Mutating an antibody Fv against Ycf54

The starting design is an antibody Fv whose VH loops lie across helices and strands of Ycf54, from the PX clade, while VL mainly meets a loop near the target's C terminus. All structures and binding changes described here are computed predictions, and none has been confirmed by measurement.

Target sequence: MIIKKSKLSNDEKFVAKYYFVAASNKFLLLSEPLEEILRERVQHYKRIKKPIDFWLLRSPAFLQSEQMKEFKDSLANDCCAIVSTQQSFIVWLKLRLNHVAKGEFFAPTLDIPKPLSFDAKS

Starting design: VH: EVQLVESGGGLVQPGGSLRLSCAASGFTLSSYRMHWVRQAPGKGLEWVASIFALLGITYYADSVKGRFTISADTSKNTAYLQMNSLRAEDTAVYYCARVLQPYSPIVGDGMDYWGQGTLVTVSS VL: DIQMTQSPSSLSASVGDRVTITCRASQDIDYFLAWYQQKPGKAPKLLIYSADTLQSGVPSRFSGSRSGTDFTLTISSLQPEDFATYYCQQWYAHSPTLTFGQGTKVEIK

Co-folded model of the target and the binder:
């Protein structure tokens, strides 16, 4: 759902609610069967002709925001996230993945101007 | 170091077929969204196809849909473009390119590495 | 498909000039735009991604900006190595297709 009320500059922007799961890069990319889970979801989307509506972000910039400060403090360094505007997908994904943290944020805002960007630190 | 090397271009008659290869080194190809982009002589850039091999996600430009097939062989760290039913307007230099951000199934953030290109000429 | 209208198609400039190139998207593409430089016989080189983020190793005289669906590449002080053709390219997050602008050739005056 899109909710307007953001000032990033002289232009007003629609603000959307994003949902995500996050975990360490090591846990999510190496220890979990993420590939298999996401591949199953992609095959389902193909069968029902639904466009893919999720993003996998390594070192997502939104985790460095003030909105996410307390959330980030509960996570290890070197996180990745799977992000969507569809809450139901993130809930489904949470049921499939052990030991991931689930969260949400609003963007674009001054705190999170580019919701799908990553931190180029590594 | 990251490198992409295209091969397989050449002269072919209309209606013919070619397979292009994009050999990748210095990164795991299947973890990145890969693109084929072509450029006809003296013309601009035109996107052709993309693949995110990790999840088996492919997309095609309308101009090539049904005629071209993008694929990857993860064991060879190589992407391919199978081009069938070639037409004169397919004549171009074909580049493969990597999206900057890994693990991006639809969206990427610019293409940070490109190969040198391979020329395909479709002529009678 | 999202169309990118790039202007001008060509321009002539002198070393030291400030150069501005514009791309207009046919619909809202948020910040999902990249700029490339291409020299004859070479592959394109990424300059800017996410509308205004400078790629590693690209000189700071290059900058990008956005106002609505209008995107601008600026070269603050043109150098001899900057004579090339420049392309914008959208990669809108909600559409799997990519489109390039028609290109802008920057020539020595």
């Amino acid at each position: 759902m899109i909710i307007k009320k953001s000032k990033l500059s002289n232009d007003e922007k629609f603000v959307a609610k994003y949902y995500f799961v996050a975990a360490s890069n090591k846990f999510l990319l190496l220890s979990e069967p993420l590939e298999e889970i996401l591949r199953e979801r992609v095959q389902h989307y193909k069968r029902i002709k639904k466009p893919i509506d999720f993003w996998l972000l390594r070192s997502p910039a939104f985790l460095q925001s003030e909105q996410m400060k307390e959330f980030k403090d509960s996570l290890a360094n070197d996180c990745c996230a799977i992000v969507s505007t569809q809450q139901s997908f993130i809930v489904w994904l949470k049921l499939r993945l052990n030991h991931v943290a689930k969260g949400e944020f609003f963007a674009p805002t001054l705190d999170i101007p580019k919701p799908l960007s990553f931190d180029a630190k590594s | 170091e990251v490198q992409l090397v295209e091969s397989g271009g050449g002269l072919v008659q209309p209606g013919g077929s070619l397979r292009l290869s994009c050999a990748a080194s210095g990164f795991t190809l299947s973890s990145y969204r890969m693109h084929w982009v072509r450029q006809a002589p003296g013309k601009g850039l035109e996107w052709v196809a993309s693949i995110f091999a990790l999840l088996g996600i492919t997309y095609y430009a309308d101009s090539v849909k049904g005629r071209f097939t993008i694929s990857a062989d993860t064991s060879k760290n190589t992407a391919y473009l199978q081009m069938n039913s070639l037409r004169a307007e397919d004549t171009a230099v074909y580049y493969c390119a990597r999206v900057l951000q890994p693990y991006s199934p639809i969206v990427g953030d610019g293409m940070d590495y490109w190969g040198q290109g391979t020329l395909v000429t479709v002529s009678s | 498909d999202i169309q990118m209208t790039q202007s001008p198609s060509s321009l002539s400039a002198s070393v030291g000039d400030r150069v501005t190139i514009t791309c207009r998207a046919s619909q809202d593409i948020d910040y999902f735009l990249a700029w490339y430089q291409q020299k004859p016989g070479k592959a394109p080189k990424l300059l800017i991604y996410s509308a205004d983020t400078l790629q590693s190793g690209v000189p700071s005289r290059f900058s990008g900006s956005r106002s609505g669906t209008d995107f601008t590449l600026t070269i603050s002080s043109l150098q001899p190595e900057d004579f090339a053709t420049y392309y914008c390219q959208q990669w809108y997050a909600h559409s799997p297709t990519l489109t390039f602008g028609q290109g802008t050739k920057v020539e020595i005056k």

Numbering is sequential along each chain, with binder residues marked VH or VL. In CDR-H2, VH L54, L55 and I57 rest against the target helix carrying E35, L38, R39 and V42. CDR-H3 covers target strand residues F54, W55 and L56 and reaches F118. CDR-L1 and CDR-L2 gather around target K114.

Trial 1 makes VL Y31D in CDR-L1. The tyrosine lies against target K114 and P115 and hydrogen bonds to the backbone of L116. Evaluated computationally, the mutation hurts binding badly. The variant cannot be placed reliably, so its contacts are unknown. Aspartate might seem a good partner for lysine, but it probably cannot replace the ring's surface and reach. The starting design remains the parent sequence, the best so far and the basis for the next mutation.

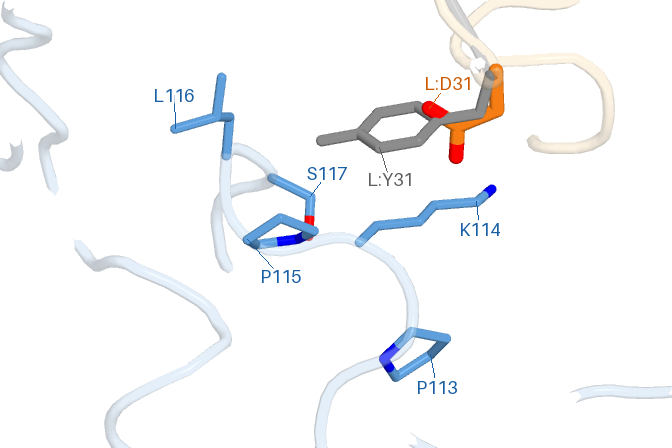
VL Y31D laid onto the parent's pose near target P113 to S117, with the old side chain gray, the new one orange and target residues blue. Throughout, dashed lines are the polar contacts of just the one model drawn; the discussion ignores those that don't recur across predictions.

Trial 2 makes VL Y31T, replacing the same ring beside target K114 and P115 with a small, uncharged side chain. Applied to this binder, it is predicted to be highly detrimental to binding. Again no dependable pose emerges. Because threonine fails too, the missing tyrosine is a likelier explanation than aspartate's charge. The parent sequence stands.

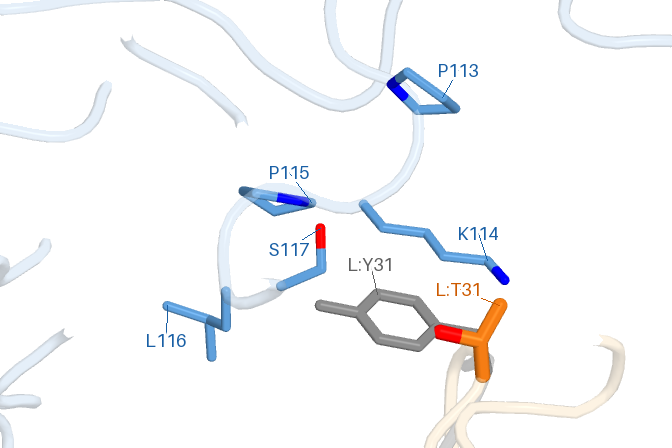
VL Y31T laid onto the parent's pose beside target K114, P115 and L116.

Trial 3 combines VH L54W and VL Y31W. The leucine touches target E35 and makes a backbone hydrogen bond to R39, while the tyrosine holds the target's K114 loop. Compared with the parent sequence, the pair is predicted to reduce affinity greatly and is dropped. The binding geometry is uncertain. Either tryptophan could be too bulky, but their effects cannot be separated.

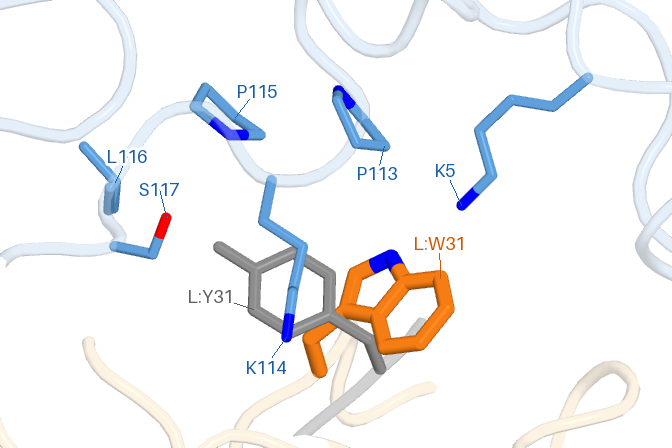
VL Y31W with target K5 and P113 to S117.

Trial 4 pairs VH L55K with VL A93M in CDR-L3. The leucine nestles among target L38, V42 and F54, and the alanine only grazes target W55 and L116. On the prediction, I'd call this pair a loser for binding by a wide margin, and neither is kept. There is no trustworthy pose to inspect. Burying lysine in a hydrophobic patch is a plausible cost, though crowding by methionine may also contribute.

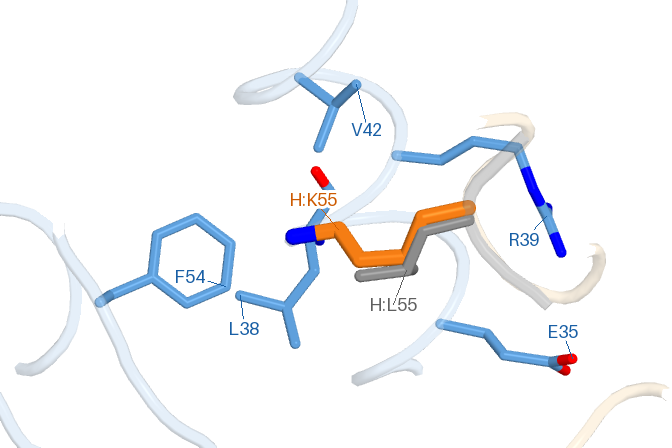
VH L55K laid onto the parent's pose among target E35, L38, R39, V42 and F54.

Trial 5 makes VH I57L, where isoleucine contacts target V42 and I52. When binding is modelled, the mutation hurts it. Leucine keeps V42 but loses I52, while VH P102 gains contact with target R58. Since the two side chains are isomers, branching probably matters here beyond simple hydrophobicity. Isoleucine stays.

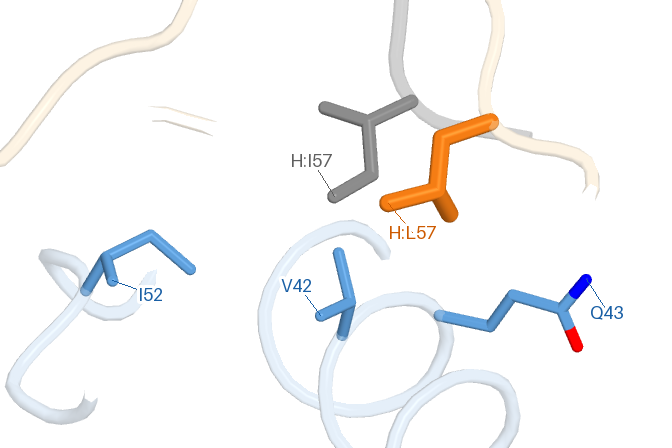
VH I57L beside target V42, Q43 and I52.

Trial 6 makes VL D52E in CDR-L2, lengthening an acid that forms a salt bridge with target K114. In this binder, the mutation is predicted to be detrimental to binding and is discarded. The bridge survives and some contacts appear elsewhere, but K114 loses its packing with VL S50 and its hydrogen bond with VL T53. The shorter aspartate may hold the lysine where these neighbours can reach it.

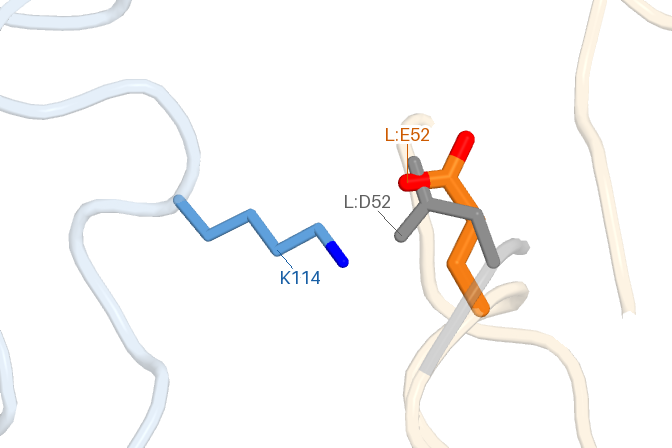
VL D52E with target K114.

Trial 7 makes VH L54M, at the leucine that rests on target E35 and bonds through its backbone to R39. Compared with the parent sequence, it is predicted to enhance affinity. Methionine makes the same contacts, so they do not explain the gain, although a flexible, unbranched chain may settle more easily against the helix. VH M54 enters the parent sequence.

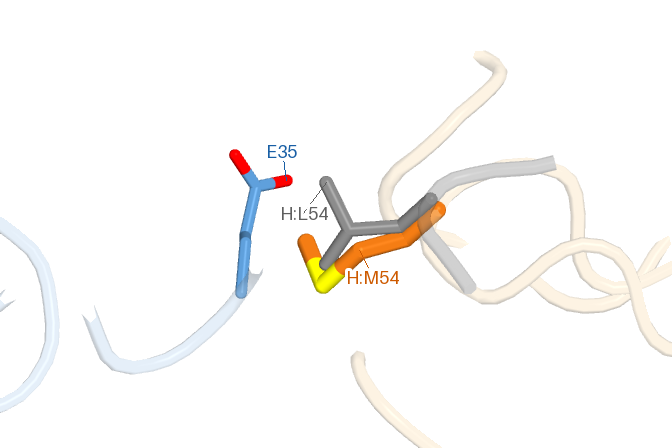
VH L54M with target E35.

Trial 8 makes VH S30R in CDR-H1, where serine has no lasting contact with the target. I'd call this a predicted winner for binding, and it is carried forward. Arginine forms a salt bridge with target E35, and VH I106 picks up target W55. The new charge also approaches target R39, but attraction to the glutamate apparently outweighs that repulsion.

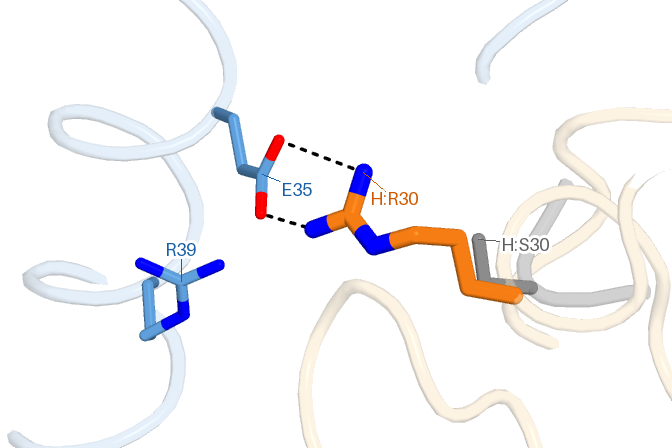
VH S30R with target E35 and R39.

Trial 9 makes VH R30G, removing the side chain that pairs with target E35 and lies near R39. In the computed evaluation, this hurts binding. Glycine makes no persistent contact, which supports the idea that the salt bridge is worth the nearby like charge. Arginine is retained.

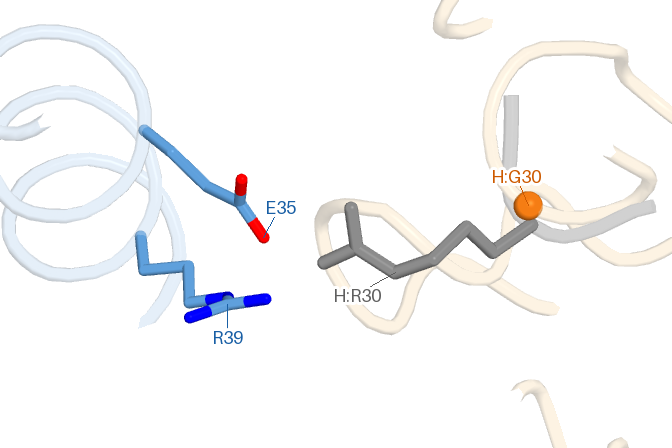
VH R30G with target E35 and R39.

Trial 10 combines VL Y31W and VL H94S. In the current parent, the tyrosine lies on target K114 and P115 and bonds to the backbone of L116 and S117, while the CDR-L3 histidine leans on target W55. Together, the mutations are predicted to be strongly detrimental to binding, and both are rejected. Tryptophan keeps only K114, serine falls out of contact, and VL S50 packing and the VL T53 hydrogen bond to that lysine disappear. Neither mutation is isolated, but the result fits a need for tyrosine's ring and hydroxyl together.

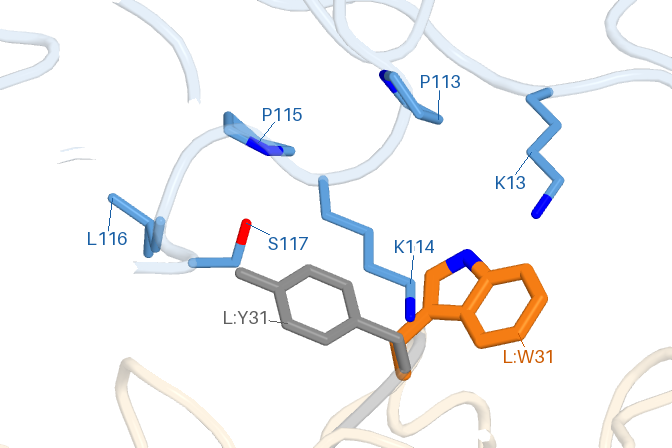
VL Y31W with target K13 and P113 to S117.

Trial 11 makes VH T58D in CDR-H2, at a threonine that does not consistently touch the target. Relative to the parent sequence, it is predicted to leave affinity about the same. Aspartate finds no partner either, which probably explains why the added charge matters little. The parent keeps threonine.

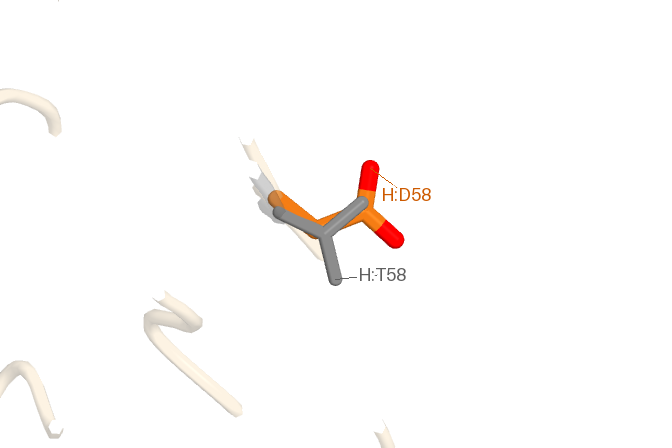
VH T58D, with no target residue near enough to draw.

Trial 12 makes VH S104T and VH I106F in CDR-H3. The serine has no stable target partner, and the isoleucine touches target I52 and W55. I'd call the pair a winner for predicted binding, and both join the parent sequence. Threonine meets target L57, while phenylalanine spans target V42, I52, F54 and W55.

The pose also shifts. VH L55 gains target E35 and a backbone hydrogen bond to R39, and the backbone bond to target K46 passes from VH G56 to VH T58. VH R30 moves clear of target R39, and VH Y103 leaves target L56. Fuller hydrophobic coverage is a likely benefit, though this trial cannot divide the credit.

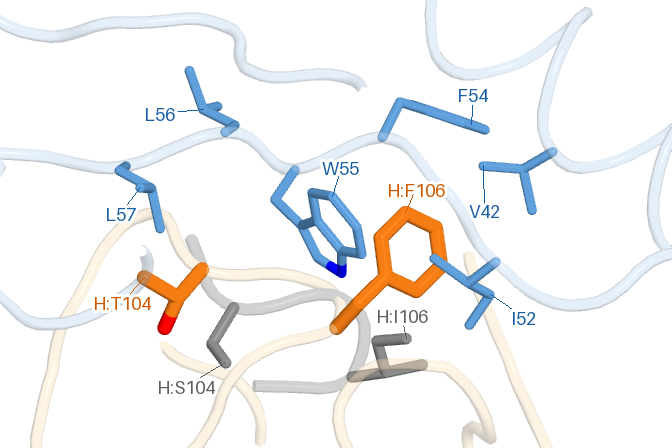
VH S104T and VH I106F with target V42, I52 and F54 to L57.

Trial 13 makes VH F106V, shrinking the side chain that spans target V42, I52, F54 and W55. Modelled for binding, the mutation hurts. Valine reaches only I52, and the pose moves again. VH L55 trades target E35 and R39 for V42 and F54, VH T58 loses its bond to target K46, and VH R30 returns toward target R39. With VH T104 unchanged, this suggests that the ring itself helps, perhaps by bridging helix and strand. Phenylalanine stays.

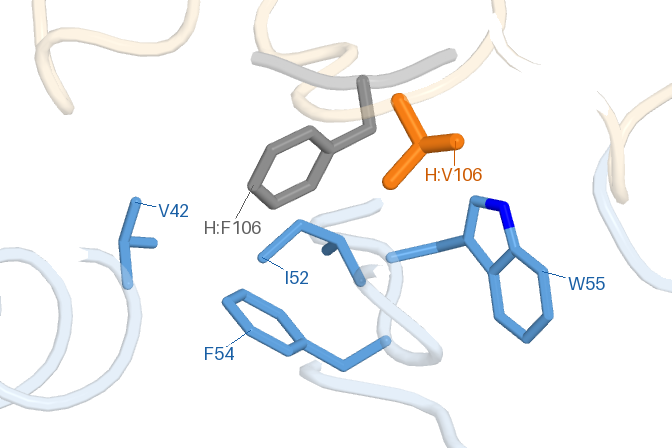
VH F106V with target V42, I52, F54 and W55.

Trial 14 makes VH P105I, at a CDR-H3 proline that now rests on target L56. Applied to this binder, it is predicted to be beneficial for binding and is adopted. Isoleucine contacts target F54, W55 and L56, and its backbone hydrogen bonds to that of L56. Target W55 gains VL A93 and loses VH F106, while VH Q101 gives up a bond to the backbone of target R58. Proline lacks an amide hydrogen, so the gain could reflect a newly available backbone donor, broader packing, or both.

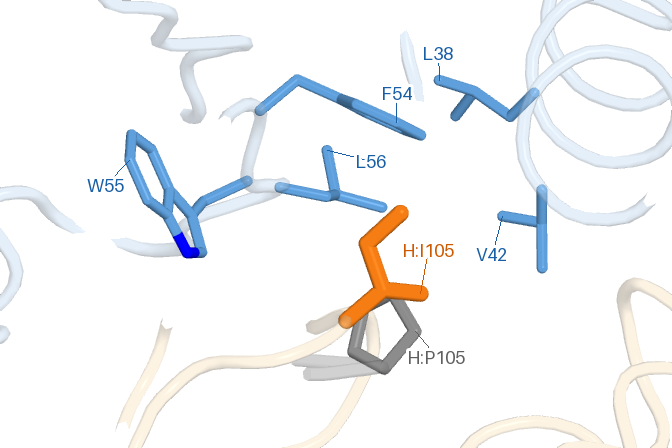
VH P105I with target L38, V42 and F54 to L56.

Trial 15 makes VH I105V, trimming the residue that covers target F54, W55 and L56. Compared with the parent sequence, it is predicted to roughly preserve affinity. Valine retains only the packing and backbone bond with L56, and VL P96 gains target I52. This points to the backbone bond as more important than the extra packing. The parent sequence is unchanged.

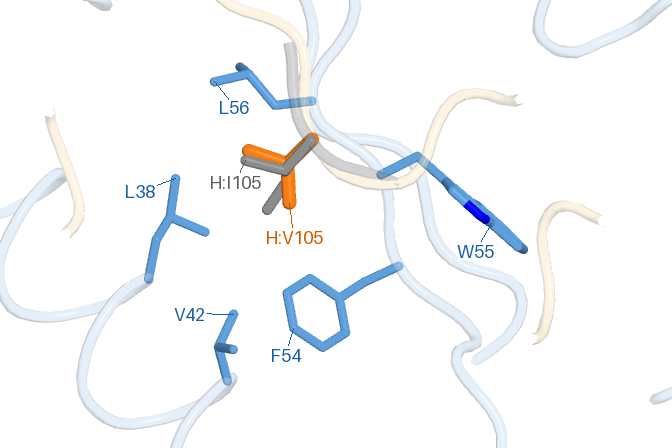
VH I105V with target L38, V42 and F54 to L56.

Trial 16 makes VH Y103F, removing the hydroxyl from a CDR-H3 ring that sits against target L29. I'd call this neutral for predicted binding. Phenylalanine keeps the contact, so the ring appears sufficient here. Tyrosine remains in the parent.

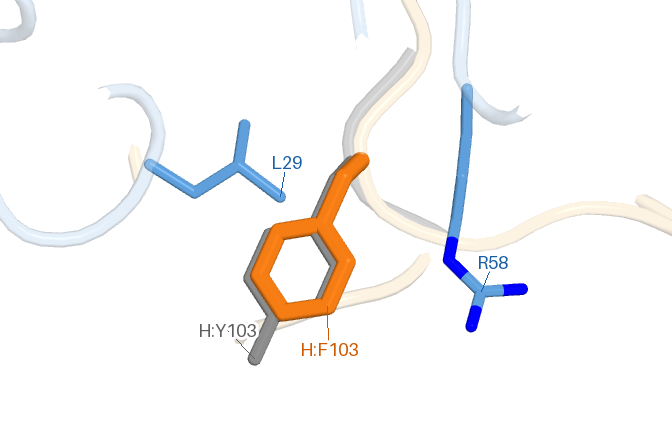
VH Y103F with target L29 and R58.

Trial 17 makes VH I105L, moving the branch point of the side chain on target F54, W55 and L56. In the calculation, it neither helps nor hurts binding appreciably. Like valine, leucine keeps just the packing and backbone bond with L56. The similar results for these side chains suggest that proline's drawback lies in its backbone. Isoleucine is kept.

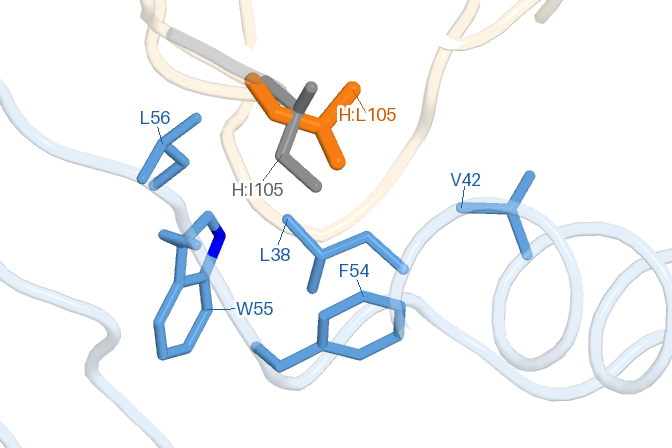
VH I105L with target L38, V42 and F54 to L56.

The best design overall carries VH S30R, L54M, S104T, P105I and I106F, with VL unchanged. It is predicted to bind far better than the starting design, and its interface is modelled with confidence.

Final design: VH: EVQLVESGGGLVQPGGSLRLSCAASGFTLRSYRMHWVRQAPGKGLEWVASIFAMLGITYYADSVKGRFTISADTSKNTAYLQMNSLRAEDTAVYYCARVLQPYTIFVGDGMDYWGQGTLVTVSS VL: DIQMTQSPSSLSASVGDRVTITCRASQDIDYFLAWYQQKPGKAPKLLIYSADTLQSGVPSRFSGSRSGTDFTLTISSLQPEDFATYYCQQWYAHSPTLTFGQGTKVEIK

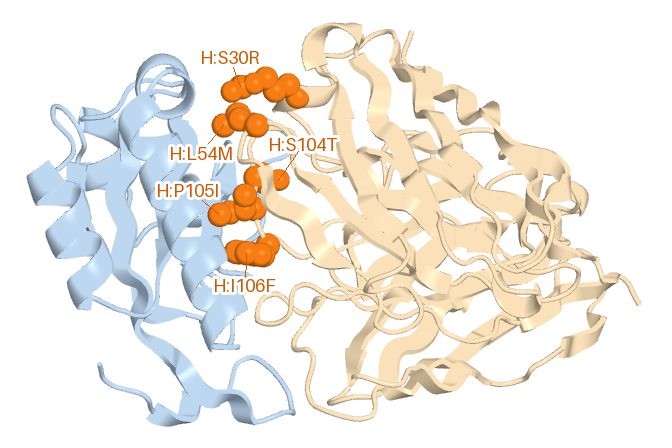
The whole final complex, with Ycf54 pale blue, the Fv pale orange and side chains that differ from the start as orange spheres.

Against Ycf54, the predictions favor a largely hydrophobic CDR-H3 along the target strand from F54 to L57. VH 105 does best with a backbone able to bond to target L56, with isoleucine, valine and leucine serving about equally. VH 106 favors phenylalanine over valine, accompanied here by VH T104, and VH 103 accepts tyrosine or phenylalanine. At the helix, the favored arrangement is arginine at VH 30 and methionine at VH 54 facing target E35, with leucine retained at VH 55 and isoleucine at VH 57.

Around target K114, the predictions favor keeping tyrosine at VL 31 and the short acid VL D52, flanked by VL S50 and T53. They argue against small replacements at VL 31, glycine at VH 30, and even the conservative VL D52E and VH I57L. Tryptophan at VH 54 or VL 31, lysine at VH 55, methionine at VL 93 and serine at VL 94 also warrant caution, although each fares poorly only as part of a pair and is untested alone.